# A nanobody at the surface of a PRC-barrel protein

The starting design is a 122-residue nanobody modelled against a PRC-barrel domain-containing protein. Every structure and binding verdict here comes from computation, not experiment.

Target sequence: MRFCDLTEKEVINVCDCKCLGNVHDLDIDECDGTIRALIVPGPGKWFGCFCREFELFIPWCKIVRIGPDIILVDIDEKEAKHKV

Starting nanobody: QVQLQESGGGLVQPGGSLRLSCAASGYTSSRAIMNWVRQAPGEGREWVSGIIVADGFPYYADSVKGRFTIARDNVKNTLYLLMDSLKSDDTAVYYCARRELKRRGRGSHAYWGQGTQVTVSS

Modelled complex:
């Protein structure tokens, strides 16, 4: 699976069925090359197209299923927010 | 457009079983998820179960795991919820929902049915 294939999938949170958006980046452990998390951009606070204040950090272990069209995750959105 | 119609609700004793159906009409694609959501009187909506249409992967709320089974018949374009070991706190209006998945996460559209009443009482 290539990264661009991953970015084509919608990320859906199980507990509230909310579409969180698409993966735009990965957090990779430089020591062993494993993927620590998927990064989904949050909405921009003041300038959505210029500057994003937060992103969603979705640990790999919170992925329930990577389907053909969807990445199903089980997260608490408040805990997943990381400041950019 | 997609229209959803639930059926199969009714009155059942505790420990009993029901099978809910959700028939879809109109254009549908495999790029979707389908869900069952319930609402008890005076309560907010509670997600129950979902299925990824493309690969048939089912997933469940903890409160119903092991008791409920979600399934889909692609030929009939019908979603089912088999409910076993029903309890009084399963009493609710059960809604079928379909979310069409869009590329890049832009405003995917959800369709809802009118609901079917399930009442579990002795």

Numbering is sequential along each chain and follows no antibody scheme. Target residues are labelled as such; all others are the nanobody's.

In CDR2, I52, F57 and Y59 cover target strand residues V64, R65, I70 and L72 and loop residue V14, while D55 forms a salt bridge with target R65. N35 and framework W47 meet target C17. In CDR3, L101 lies against target E10, I12 and D69, and R103 pairs with target E8. R31 of CDR1 pairs with target D69.

Each mutant is made from and compared with the reference, the best design so far.

## CDR2 and CDR3 across the target's strands and loops

Is complex formation predicted to be favoured or disfavoured by R104N+G105R?

Neither, so the reference stays. Position 104 gives up only glancing contacts, and R105 brushes target E10 and N22 without glycine's backbone hydrogen bond to the latter. That bond appears dispensable here.

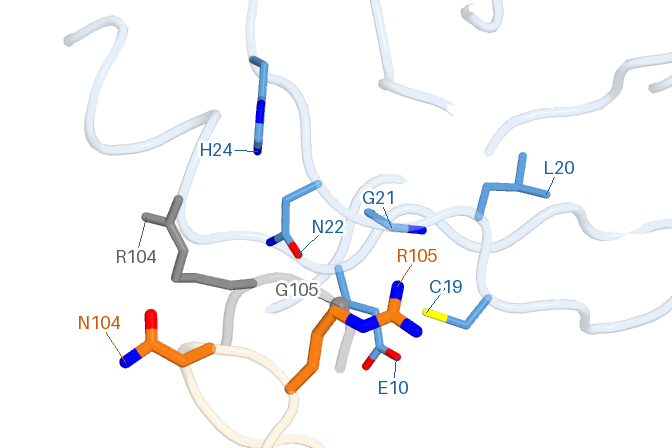
R104N+G105R near target E10 and N22, with old side chains gray, new ones orange and target residues blue. The close-ups each come from a single predicted structure, whose polar contacts are dashed; the description keeps to bonds found in a majority of the models.

Would I52V+D55N be worth keeping for predicted binding?

No, it declines sharply. I52 rested on target R65 and I70, and D55 paired with that arginine; the mutant cannot be placed reliably. A shorter hydrophobic side chain, a lost charge or both could be responsible.

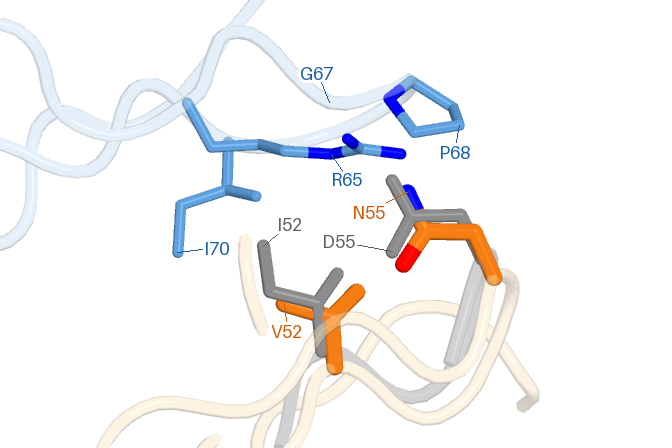
I52V+D55N laid onto the reference pose, near target R65, P68 and I70.

Consider G105N+S108Y. Does it raise, lower or preserve modelled binding?

It preserves it, and is not carried forward. Y108 settles against target C19, which serine only grazed, but N105 drops the bond to target N22 and R103 loses target E8. Gains and losses may cancel.

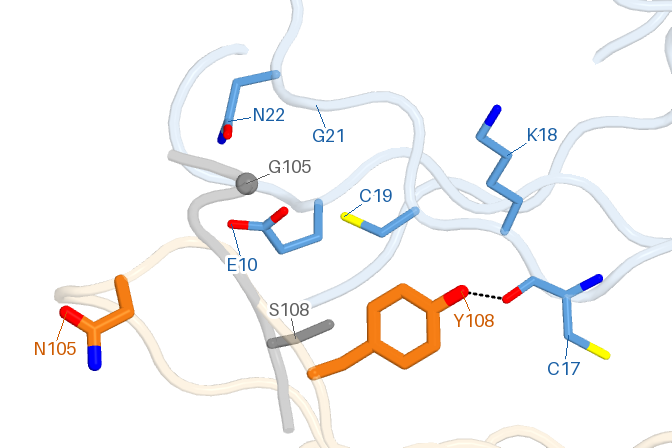
G105N+S108Y near target C19 and N22.

Would R99N+L101D be expected to bind better or worse than the reference?

Far worse, with no dependable pose. R99 only skimmed the target, whereas L101 lay against target E10, I12 and D69. Aspartate there would probably be repelled by the two carboxylates, though its effect is not isolated.

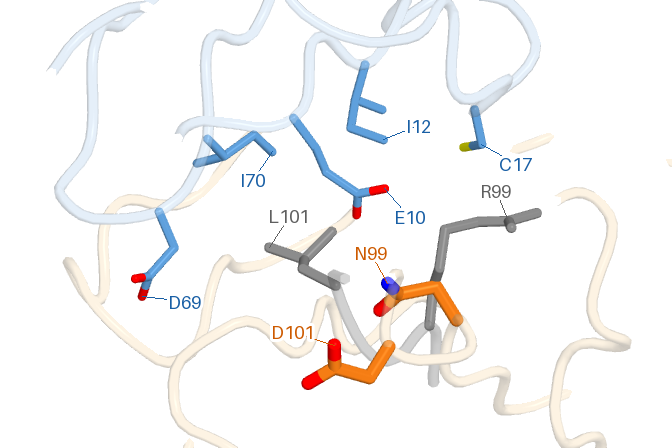
R99N+L101D laid onto the reference pose, near target E10, I12 and D69.

If we make Y59K+R106T, do we lose predicted affinity?

Yes, a great deal, and no convincing pose remains. Y59 covered target V14 and L72, while R106 hardly reached target E10. Exchanging a ring for a charge on that nonpolar patch is the likelier cause.

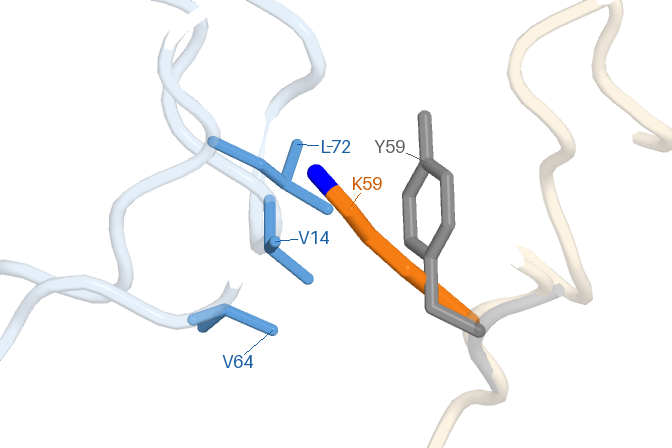
Y59K laid onto the reference pose, near target V14, V64 and L72.

What is the expected affinity change for A54K+R106K?

None to speak of, and the reference stands. Position 54 trades contact with target P68 for a salt bridge to target D69, while K106 holds nothing steadily. R31 and R103 both lose target E8, perhaps offsetting the new bridge.

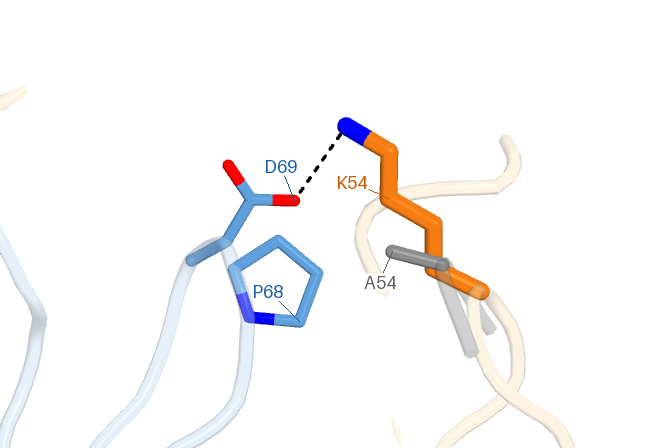
A54K near target P68 and D69.

Does A54S+F57Q favour or disfavour the modelled complex?

It favours it strongly, and this mutant becomes the reference. Locally, contacts shrink: S54 leaves target P68, and Q57 merely grazes target R65, where phenylalanine also covered target V64 and L72. But the nanobody shifts, so N35 hydrogen-bonds to the target V14 backbone, W47 reaches target V64 and I52 reaches target L72. This reseating may explain the gain, which belongs to the pair of replacements.

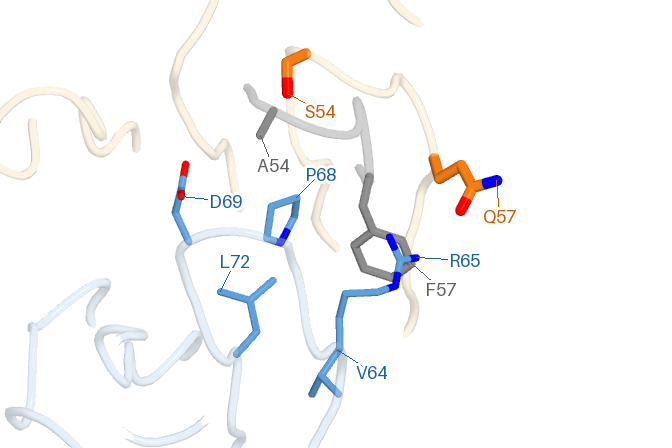
A54S+F57Q near target V64, R65, P68 and L72.

Is I52Y+G105P worth adopting for computed binding?

No, binding is predicted to decline. Y52 keeps isoleucine's contact with target I70 but loses target L72. Proline, which has no backbone NH, does not keep G105's hydrogen bond to target E10. Either loss could matter.

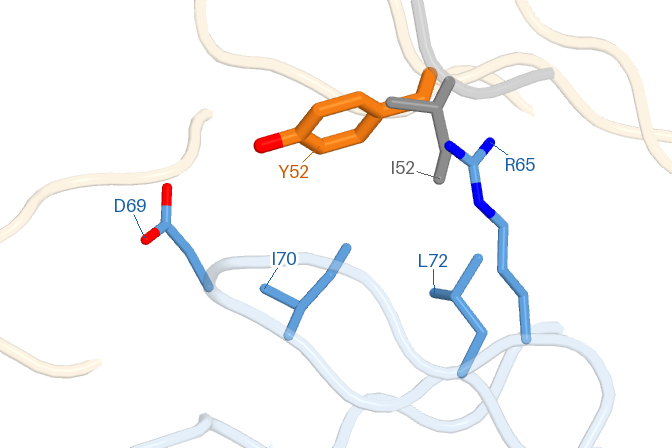
I52Y near target I70 and L72.

## The cysteine-bearing loop and its neighbours

Does R31N+R99Y raise, lower or preserve predicted binding?

It lowers it. N31 forfeits the salt bridge to target D69. In this reference, R99 lies along target I12, C17 and C19 and bonds to the target C17 backbone; tyrosine retains only target I12 and bonds to target E10 instead. The lost charge pair and the looser hold on the loop are both plausible costs.

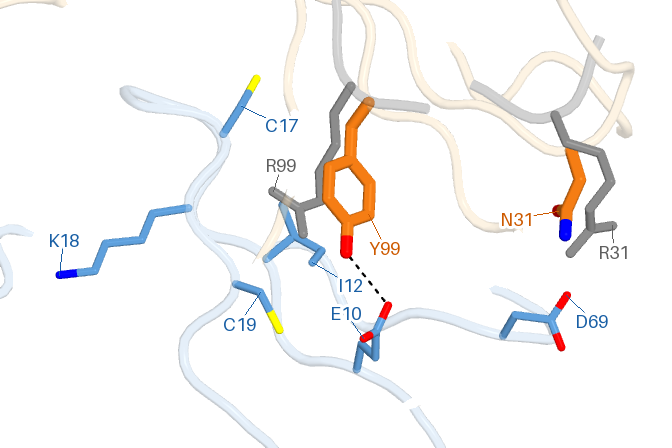
R31N+R99Y near target E10, I12, C17 and D69.

Is P58E+G105H predicted to bind better or worse than the reference?

Worse. The backbone hydrogen bonds from P58 to target R65 and from G105 to target E10 disappear, and neither new residue makes a firm contact. R106 also loses its bonds to target L20 and P41, suggesting that the disturbance spreads along CDR3.

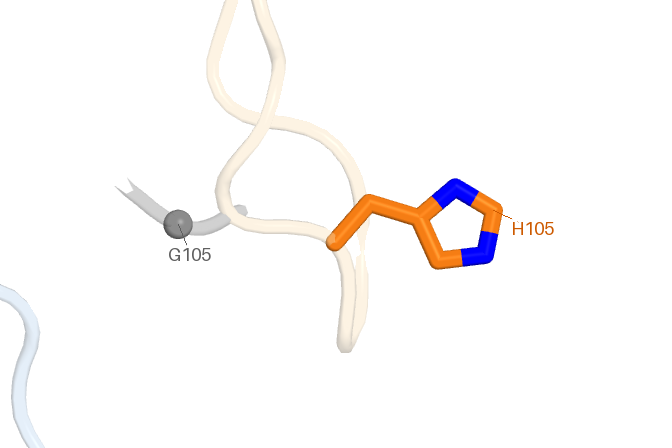
G105H, with the old binder laid onto the new pose and no target residue close enough to draw.

Does making Q57F+R106S cost modelled affinity?

Yes, it falls. F57 regains target V64, R65 and L72 as the pose moves, but N35 loses its bond to target V14. Serine replaces none of R106's contacts with target P43 or the backbone of target L20 and P41, probably because it is too short.

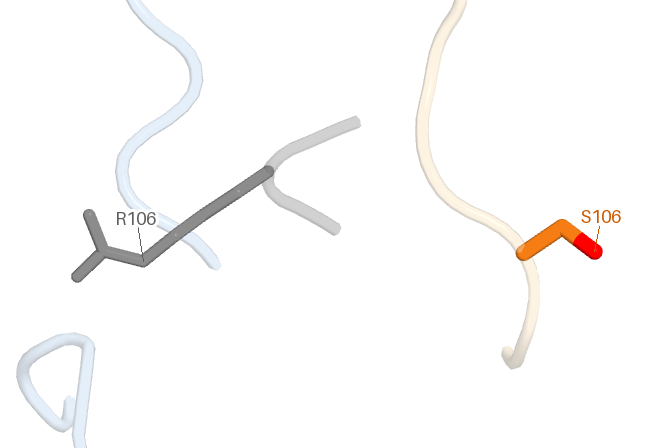
R106S, with the old binder laid onto the new pose and no target residue within drawing range.

What affinity change is expected from N35W+Q57F?

An increase, making this the reference. W35 rests on target C17 without asparagine's bond to target V14, and F57 covers target V64 and R65, where glutamine did little. In the shifted pose, S54 bonds to target D69 and D55 meets target P68. Q57F has now featured in both a loss and a gain, so its partner replacement appears to matter.

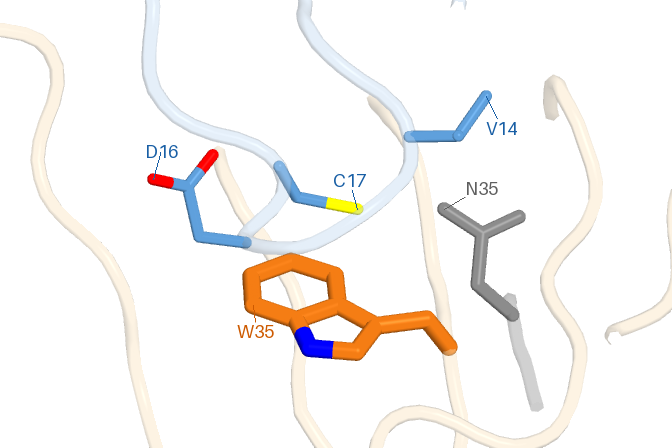
N35W near target V14, D16 and C17.

## The acidic patch and the nonpolar strand surface

Is computed complex formation favoured or disfavoured by Y59M+L101H?

Heavily disfavoured, and the mutant finds no trustworthy placement. Y59 covered target V14 and L72, and L101 lay on target E10, D69 and I70. Methionine lacks the flat ring and histidine is more polar than leucine, so either patch may suffer.

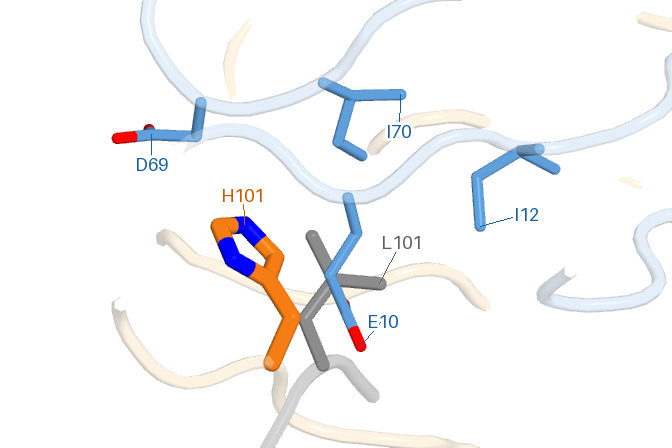
L101H near target E10, I12, D69 and I70.

If D55Y+L101R were adopted, would predicted binding justify keeping it?

No, it drops steeply. R101 forms salt bridges with target E10 and D69 but gives up leucine's contact with target I70. Y55 stays on target P68 without the bridge to target R65, and other CDR2 contacts go as the pose moves. The new charge pairs apparently cannot repay those losses.

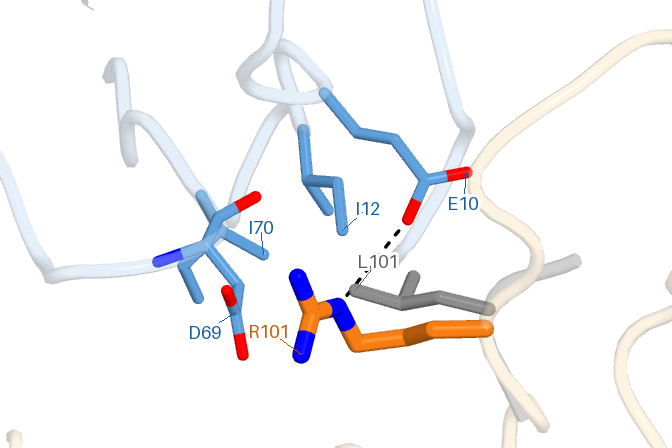
L101R near target E10, D69 and I70.

Consider R31S+R99K. Is modelled binding raised, lowered or preserved?

Lowered. S31 hydrogen-bonds to target D69, which arginine leaned against, and K99 keeps the bond to the target C17 backbone. Apart from I52 leaving target L72, the contacts offer little explanation.

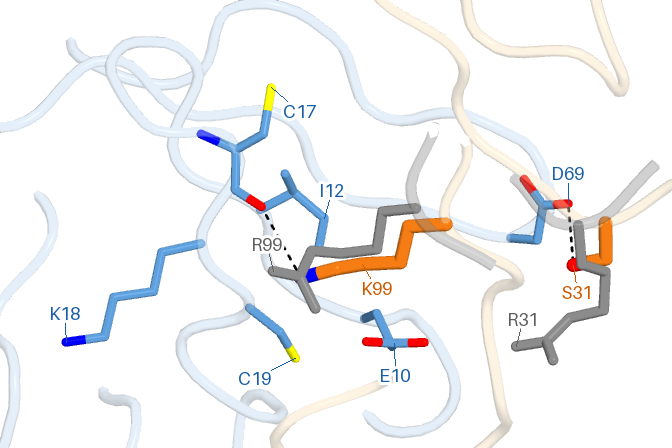
R31S+R99K near target C17 and D69.

Should R99I+L101Y be expected to bind better or worse than the reference?

Better, and both replacements are carried forward. I99 sits against target C17, while Y101 takes over R99's hydrogen bond to that residue's backbone. Tyrosine leaves leucine's acidic neighbours, target E10 and D69, and covers target I12, C19 and I70; R31 gains bonds to both acidic residues. The pair seems to match nonpolar surfaces while keeping the loop's backbone bonded.

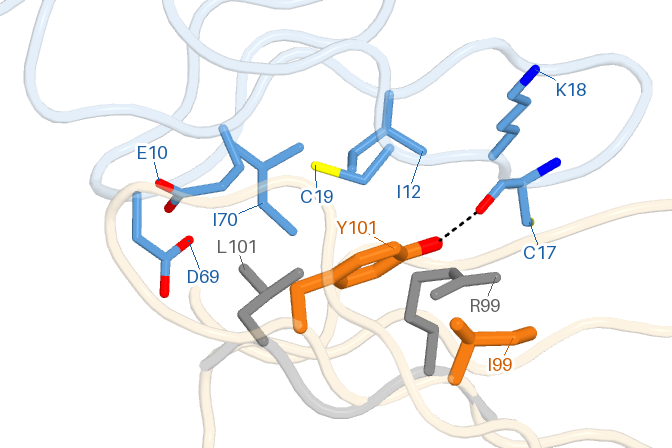
R99I+L101Y near target I12, C17, C19 and I70.

If we make Y59V+G105K, is computed affinity lost?

Yes, it falls. V59 still reaches target L72 but no longer target V14, while K105, like glycine, only skims the surface. S54 also loses its bond to target D69. Valine is probably too small to span the patch that tyrosine covers.

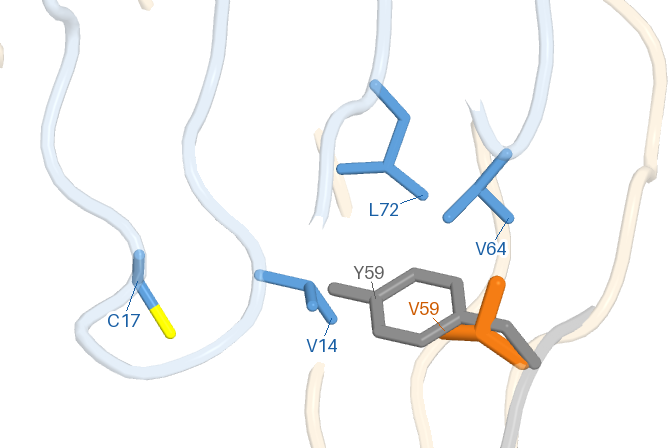
Y59V near target V14 and L72.

How is affinity expected to change with F57L+R103M?

It decreases greatly. L57 keeps target R65 but loses target V64. M103 lies against target E10 and D69 in place of arginine's salt bridge to target E8, and R31 loses its hold on target E10 and D69. Methionine may displace a better partner for those acids, though the missing ring could also contribute.

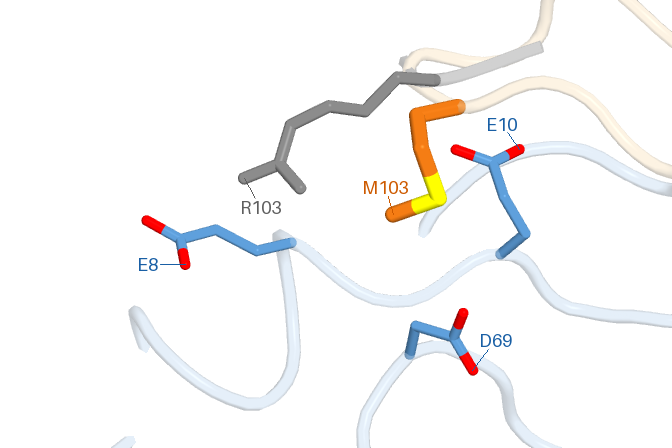
R103M near target E8, E10 and D69.

## The whole interface

The highest-ranked design is the R99I+L101Y mutant, predicted to bind far better than the start. Altogether it carries N35W+A54S+R99I+L101Y, with position 57 back to phenylalanine.

Final sequence: QVQLQESGGGLVQPGGSLRLSCAASGYTSSRAIMWWVRQAPGEGREWVSGIIVSDGFPYYADSVKGRFTIARDNVKNTLYLLMDSLKSDDTAVYYCARIEYKRRGRGSHAYWGQGTQVTVSS

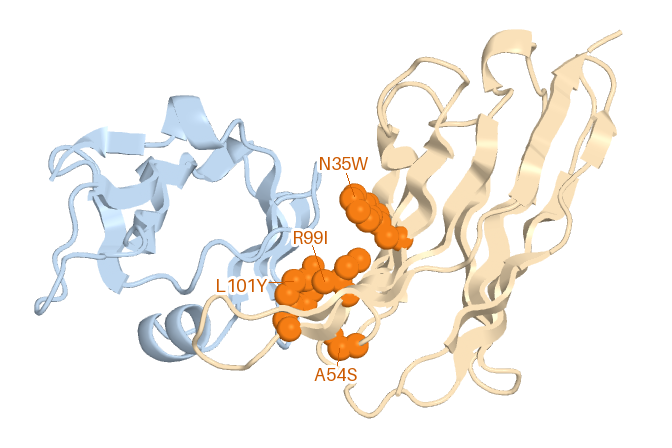
The final complex, with the target pale blue, the binder pale orange and side chains that differ from the start as orange spheres.

Because replacements came in pairs, preferences at single positions are inferences. The predictions favour a nonpolar and aromatic centre: I33, W35, W47, I99 and Y101 around the target stretch from I12 to C19, with Y101 also bonding to the target C17 backbone. Beside it, I52, F57 and Y59 cover target V14, V64, R65 and L72, although glutamine can serve at 57 in a different pose.

Around that centre, they favour complementary polar groups: D55 for target R65, S54 for target D69, R31 for target E10, R103 for target E8, and the long R106 for the backbone of target L20, P41 and G42.

They disfavour mutants that remove the ring at 59, resize I52, neutralise D55, or put aspartate, histidine or arginine at 101. No mutant replacing G105 improves predicted binding, and a new salt bridge is no assurance of a gain when existing contacts are given up for it.